Engineer: The target is the probable endolytic peptidoglycan transglycosylase RlpA from Sandaracinus sp.: MKTFRPLLLALALAGCADEPGPTTPVASDPGGAETPAVGPVAEEPSGDGEVVEVLEGRASYYADSLAGNSTASGEPYDPSALTAASRDLAFGTRVRVTRLASDGSPMGSVIVRVNDRGPHRDHSRILDLSRAAAEELDMIRAGVVDIRAEILAD

The starting design is a 74-residue minibinder: QKEFLSEEDEDAFYMYLDQQNAMLYSYYYKRGMSYDTFLKYYDQFVDKYEDYLNPDMSSEDFKKLFVDFVKENQ

Where does it sit?

Analyst: Binder helix 1 runs from target R58 past L66 to the strand around S70, and flanks the target loop from P119 to R125. Helix 2 meets that loop at H120 and R121. All structures and effects here come from computer prediction, with no experiment to confirm them. Each variant mutates the binder and is compared with the reference, the best design so far.

Engineer: Binder D47, in helix 2, forms a salt bridge with target R121. What does D47W do?

Analyst: It is predicted to destabilize the complex severely, leaving no reliable binding mode. Tryptophan cannot replace the acid's charge, so the lost salt bridge is a likely cause.

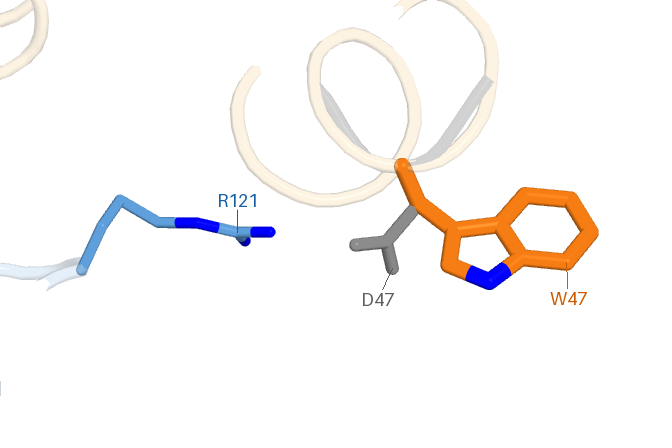
D47W is overlaid on the earlier pose near target R121, with the old side chain gray, the new one orange and target residues blue. Dashes in these pictures mark polar contacts in a single prediction; the text counts only contacts that most of the models share.

Engineer: And E7V+Y14M+N21T? In helix 1, E7 grazes target R58, Y14 lies against target R121 and D122, and N21 against target H120.

Analyst: The set is predicted to be very damaging. The binder cannot be placed with confidence, so there are no new contacts to read, and no single mutation can be blamed.

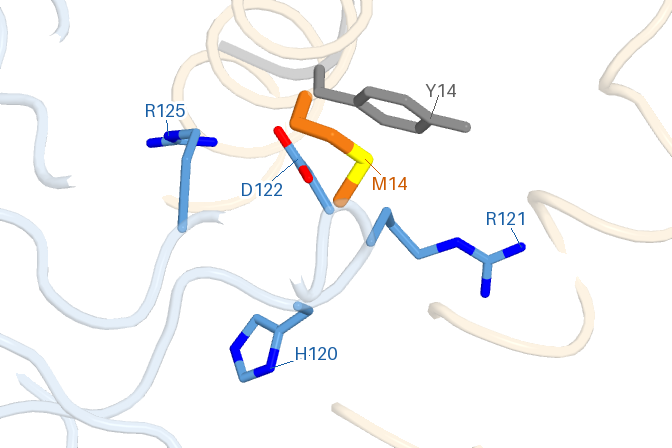
Y14M is overlaid on the earlier pose beside target H120, R121, D122 and R125.

Engineer: A22, also in helix 1, touches target L66. What about A22M?

Analyst: It is predicted to stabilize the complex greatly, and becomes the reference. Methionine reaches target Y62, N69 and T71 as well as L66, probably filling space that alanine leaves empty. The binder shifts: its N21 and S26 gain hydrogen bonds to target H120 and N69, while Q19 loses one to target S65.

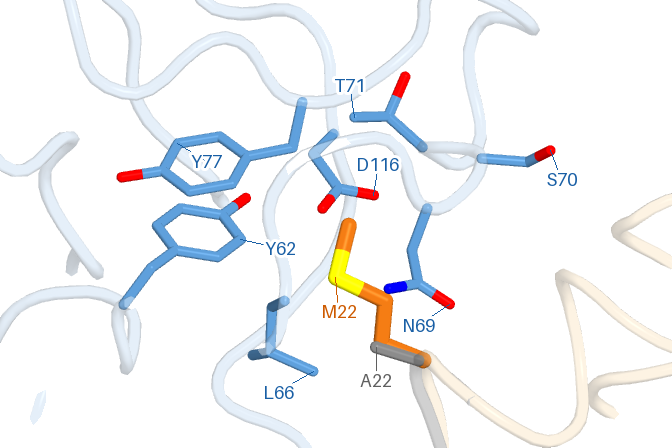
A22M is shown in the new pose, old binder overlaid, among target Y62, L66, N69, T71 and Y77.

Engineer: Now E7 pairs with target R58, N21 hydrogen-bonds to target H120, and Y29 rests on target S70. How does E7F+N21M+Y29M fare?

Analyst: It is predicted to destabilize the complex. F7 has no lasting contact, M21 meets H120 without the hydrogen bond, and M29 only skims S70. The lost polar interactions may explain it, though the effects cannot be separated.

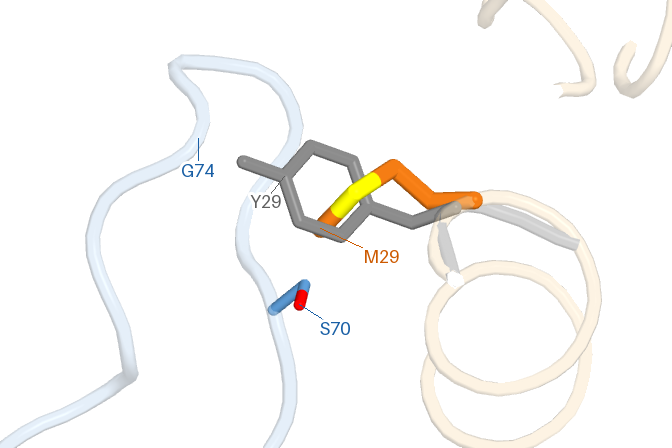
Y29M is shown beside target S70 and G74.

Engineer: What if only that tyrosine against target S70 changes, as Y29K?

Analyst: That is predicted to be tolerated, with no real gain, so Y29 stays. Lysine hydrogen-bonds to the backbone of target G74, which may offset losing the ring's contact.

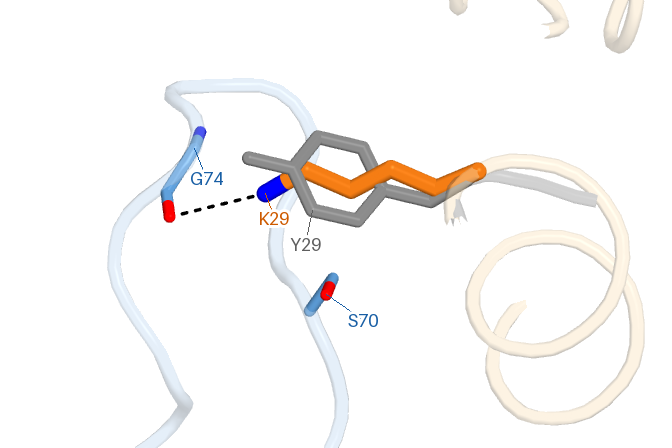
Y29K is shown in the new pose, old binder overlaid, near target S70 and G74.

Engineer: Binder D18 touches target P119, hydrogen-bonds to the H120 backbone and forms a salt bridge with R125, though it lies near the target's acidic D128. What happens with D18W?

Analyst: A large destabilization is predicted. Tryptophan meets target Y62 instead, and in the shifted pose N21 and S26 lose their hydrogen bonds to target H120 and N69. The aspartate's polar links seem to outweigh any repulsion from D128.

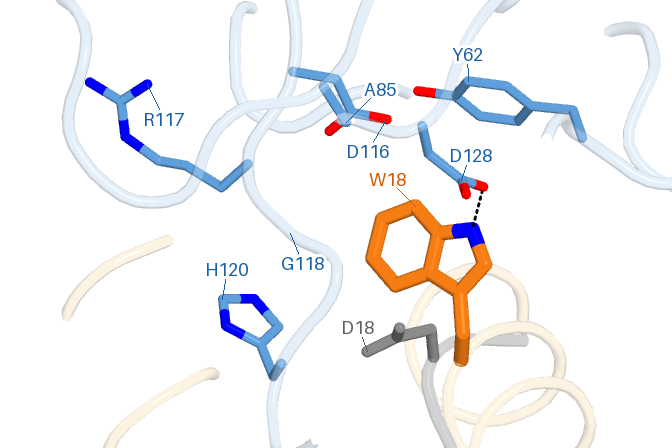
D18W is shown among target Y62, D116, R117, H120 and D128.

Engineer: How about E3Y+F13N+M22E? Binder E3 brushes target M1, F13 contacts target F4, and M22 sits among target Y62, L66, N69 and T71.

Analyst: It is predicted to be highly damaging, and no dependable pose emerges. Placing a charge in methionine's partly hydrophobic niche is a plausible cause, but the other mutations may contribute.

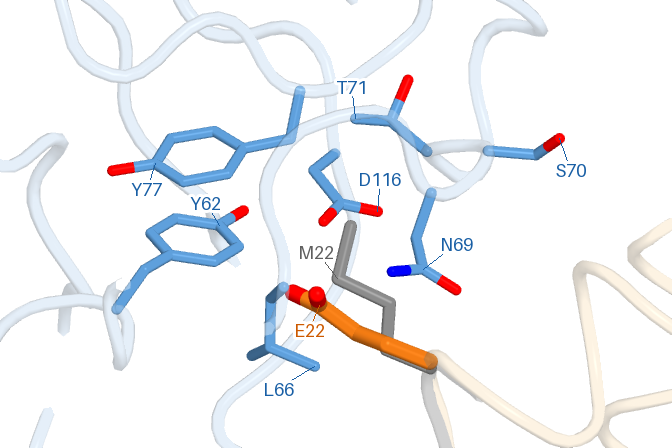
M22E is overlaid on the earlier pose among target Y62, L66, N69 and T71.

Engineer: And E3A alone, at that loop residue that brushes target M1?

Analyst: It is predicted to be neutral, and the reference stands. Alanine makes no persistent contact, suggesting that the glutamate adds little.

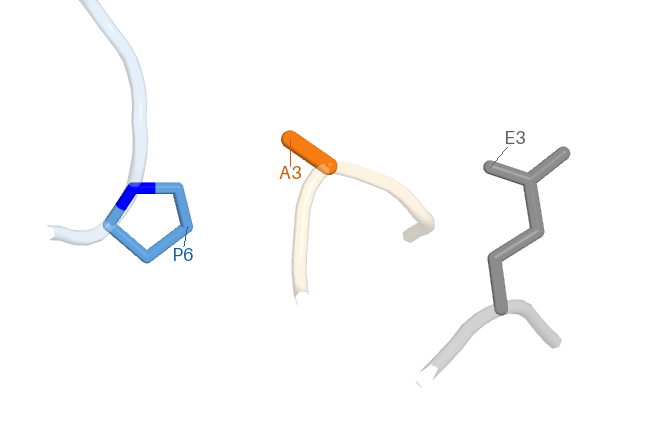
E3A is shown in the new pose, old binder overlaid, near target P6.

Engineer: In helix 1, F13 contacts target F4, M15 lightly touches target S60, R125 and V144, and Y25 lies along target S70 and T71. What does F13H+M15F+Y25L give?

Analyst: This variant is predicted to destabilize the complex sharply. F15 sits more firmly against the same neighbours, but H13 loses F4 and L25 only grazes the strand. The lost aromatic packing may be costly, or the bulkier F15 may displace the helix.

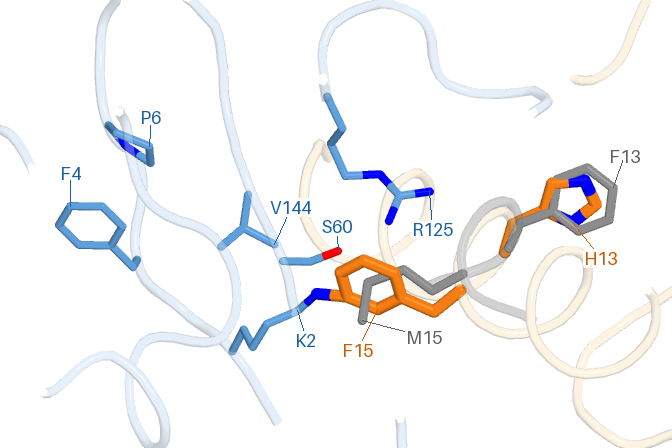
M15F and F13H are shown with target F4, S60, R125 and V144.

Engineer: In helix 2, D43 and D47 form salt bridges with target R121, D43 adds a backbone hydrogen bond, and D51 has no regular partner. What about D43W+D47K+D51Q?

Analyst: Heavy damage is predicted. W43 leans on target H120 and R121, but K47 and Q51 find no partner, and binder V46 loses R121. As with D47W, taking acid away from this arginine looks costly.

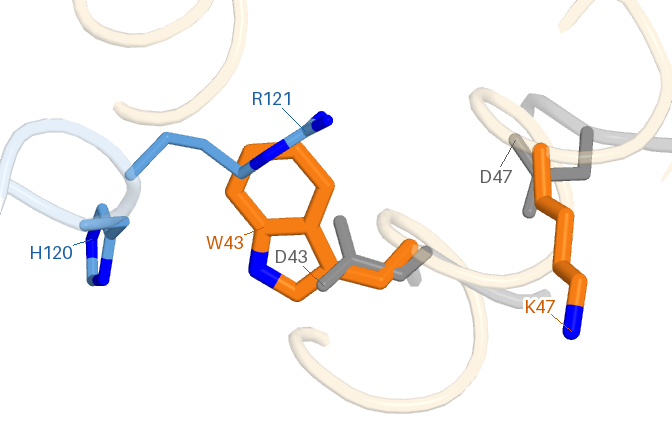
D43W and D47K are shown beside target H120 and R121.

Engineer: Back to D18, which contacts target P119, H120 and R125. How does the slimmer, flexible side chain of D18M do?

Analyst: It too is predicted to destabilize the complex greatly. Methionine touches target D128, while binder Y14 leaves target R121 and D122, and N21 loses its hydrogen bond. Both replacements discard the carboxylate, which points to lost polar chemistry rather than bulk alone.

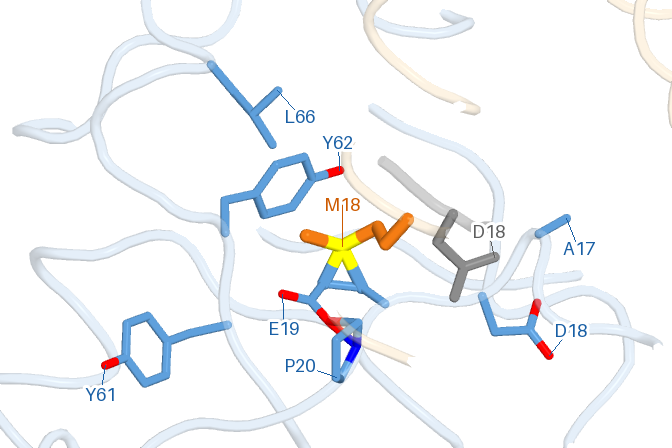
D18M is shown with target A17, D18, E19, P20, Y61, Y62 and L66.

Engineer: Y35, in helix 2, rests against target A72 and R117 and hydrogen-bonds to target H120. What does Y35F do?

Analyst: It is predicted to be damaging. The ring still contacts all these residues, but the hydrogen bond is gone, as is that between binder S26 and target N69. The hydroxyl probably helps set the pose.

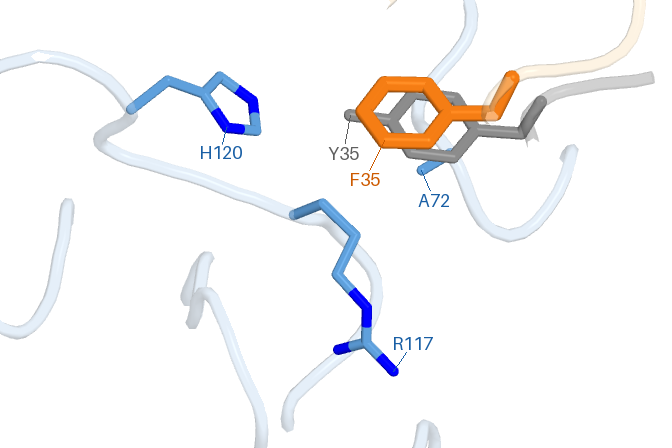
Y35F is shown beside target A72, R117 and H120.

Engineer: And Y29L+Y35F+L53F? It repeats that mutation and also changes Y29, against target S70, and L53, a loop residue with no lasting target contact.

Analyst: The predicted destabilization is large. L29 skims target S70 and T71, F35 keeps its packing, and F53 stays off the interface. Binder D18 and N21 lose their hydrogen bonds to target H120, which may explain why this fares worse than Y35F alone.

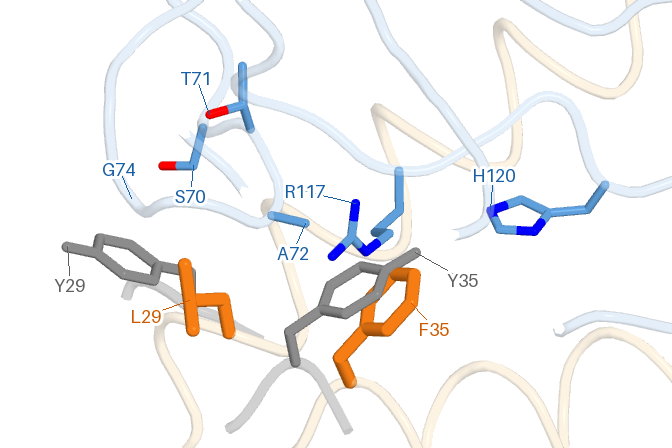
Y35F and Y29L are shown with target S70, T71, A72, R117 and H120.

Engineer: What about E10R+D43E+V46L? E10 has no steady partner, D43 holds target R121 by a salt bridge and a backbone hydrogen bond, and V46 touches the same arginine.

Analyst: The combination is predicted to be advantageous and becomes the reference. R10 forms a salt bridge with target D122, despite lying near target R58. E43 and L46 preserve the contacts with R121, and binder E50 now pairs with it too. The added charge pairs are a likely reason, though no mutation is isolated.

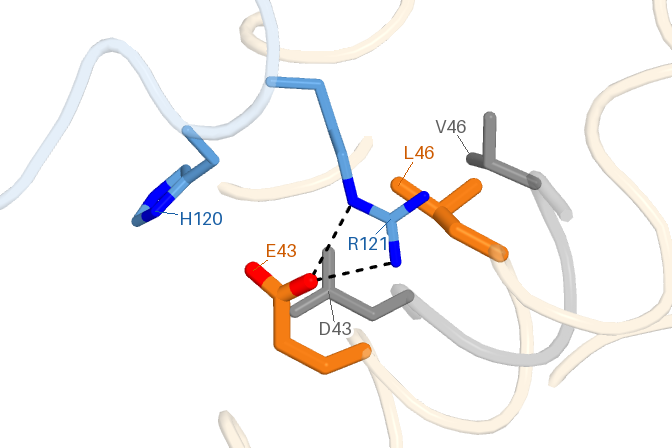
D43E and V46L are shown beside target H120 and R121.

Engineer: Binder Q19 lies against target A63 and L66. What follows from Q19E?

Analyst: It is predicted to be tolerated without benefit, so Q19 remains. The similarly shaped glutamate keeps A63 and loses L66, suggesting that the latter contact is minor here.

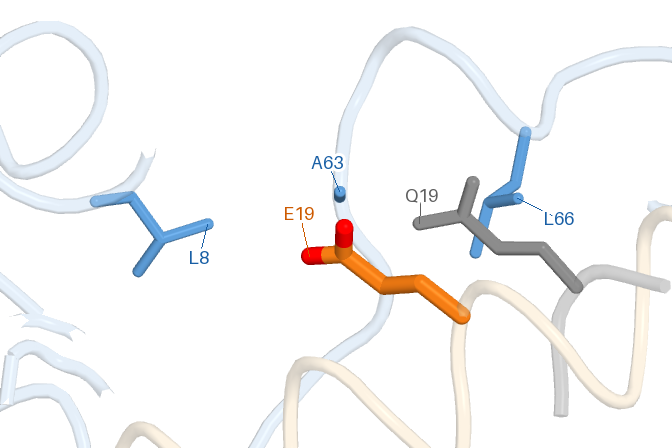
Q19E is shown with target L8, A63 and L66.

Engineer: Next is L5D+D9E+E43D. Binder L5 contacts target M1, D9 grazes target T3, and E43 pairs with target R121.

Analyst: The predicted stability is essentially unchanged, and the reference stays. D5 and E9 have no consistent contacts, while D43 keeps both links to R121. Either acid seems to serve at 43, and the contacts with the target's N terminus look dispensable.

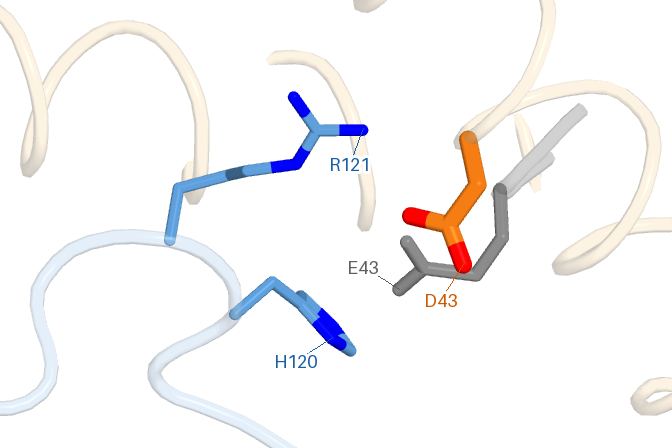
E43D is shown beside target H120 and R121.

Engineer: And R10N+N21A+E43Q? R10 pairs with target D122, N21 hydrogen-bonds to target H120, and E43 pairs with target R121.

Analyst: It is predicted to be severely damaging. N10 loses its partner, A21 hardly reaches H120, and Q43 hydrogen-bonds to R121 without a salt bridge. Weakening several holds on the same loop probably adds up.

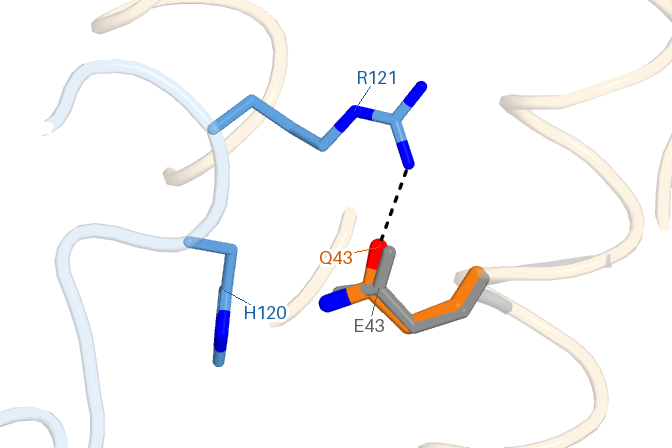
E43Q is shown in the new pose, old binder overlaid, beside target H120 and R121.

Engineer: In helix 1, E8 brushes target R5, Q19 contacts target A63 and L66, and M23 lightly touches target L66 and N69. How does E8F+Q19M+M23F fare?

Analyst: It is predicted to destabilize the complex. F8 meets target L8 and L11, M19 keeps only L66, and F23 settles against L66 and N69. Hydrophobic contact seems to grow, so the contacts do not explain the result.

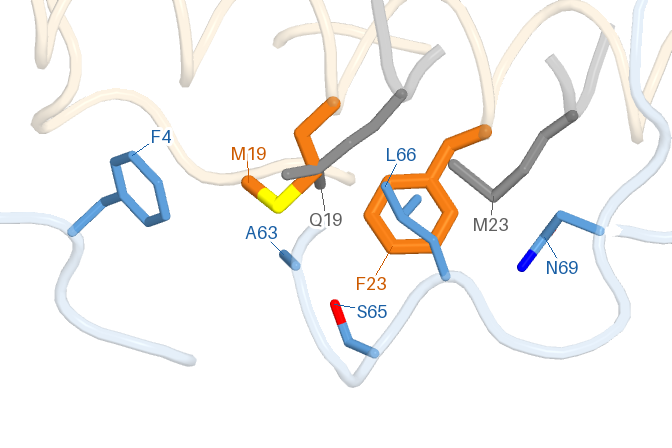
Q19M and M23F are shown with target F4, A63, S65, L66 and N69.

Engineer: What about R10F+D11T+Y14R? R10 pairs with target D122, D11 pairs with target R58 and touches V144, and Y14 lies against target R121 and D122.

Analyst: Severe damage is predicted, with no trustworthy placement of the binder. The mutations remove salt bridges and put a positive charge near target R121, and either could be responsible.

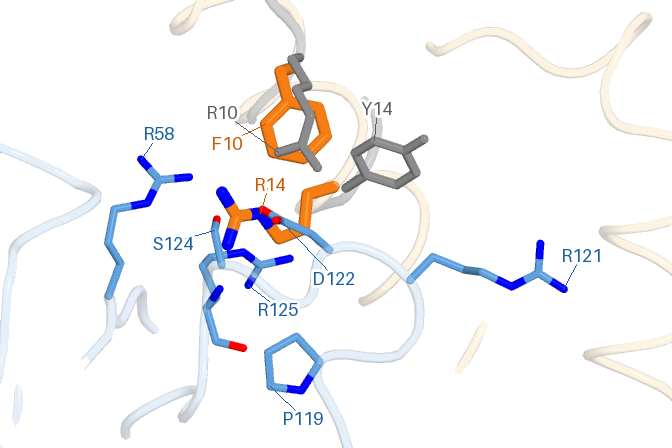
Y14R and R10F are overlaid on the earlier pose near target R58, R121, D122 and R125.

Engineer: Which design comes out best overall?

Analyst: The one carrying E10R+A22M+D43E+V46L, predicted to form a far more stable complex than the start, with a confidently modelled interface: QKEFLSEEDRDAFYMYLDQQNMMLYSYYYKRGMSYDTFLKYYEQFLDKYEDYLNPDMSSEDFKKLFVDFVKENQ

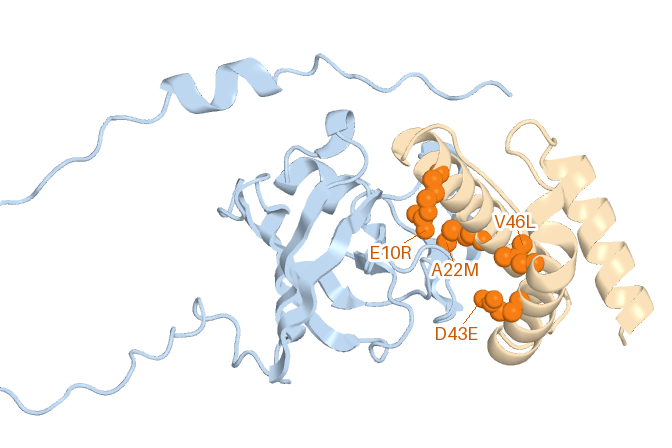
The final complex shows the target in pale blue, the binder in pale orange and the side chains that differ from the start as orange spheres.

Engineer: So what does this target want from a binder?

Analyst: The predictions favor methionine at binder 22, filling the niche by target Y62 and L66, and a polar grip on the target's P119 to R125 loop. That means aspartate at 18 for target H120 and R125, acids at 43, 47 and 50 around target R121, and tyrosine over phenylalanine at 35. Evidence from combined mutations also favors R10 facing target D122, E7 and D11 facing target R58, N21 at target H120, and tyrosines at 14 and 25.

Binder positions 3, 19 and 29 accept some change. The predictions argue against trading the acids at 18 or 47 for hydrophobic residues, stripping hydrogen bonds from target H120, or counting on extra hydrophobic bulk to help wherever it is placed.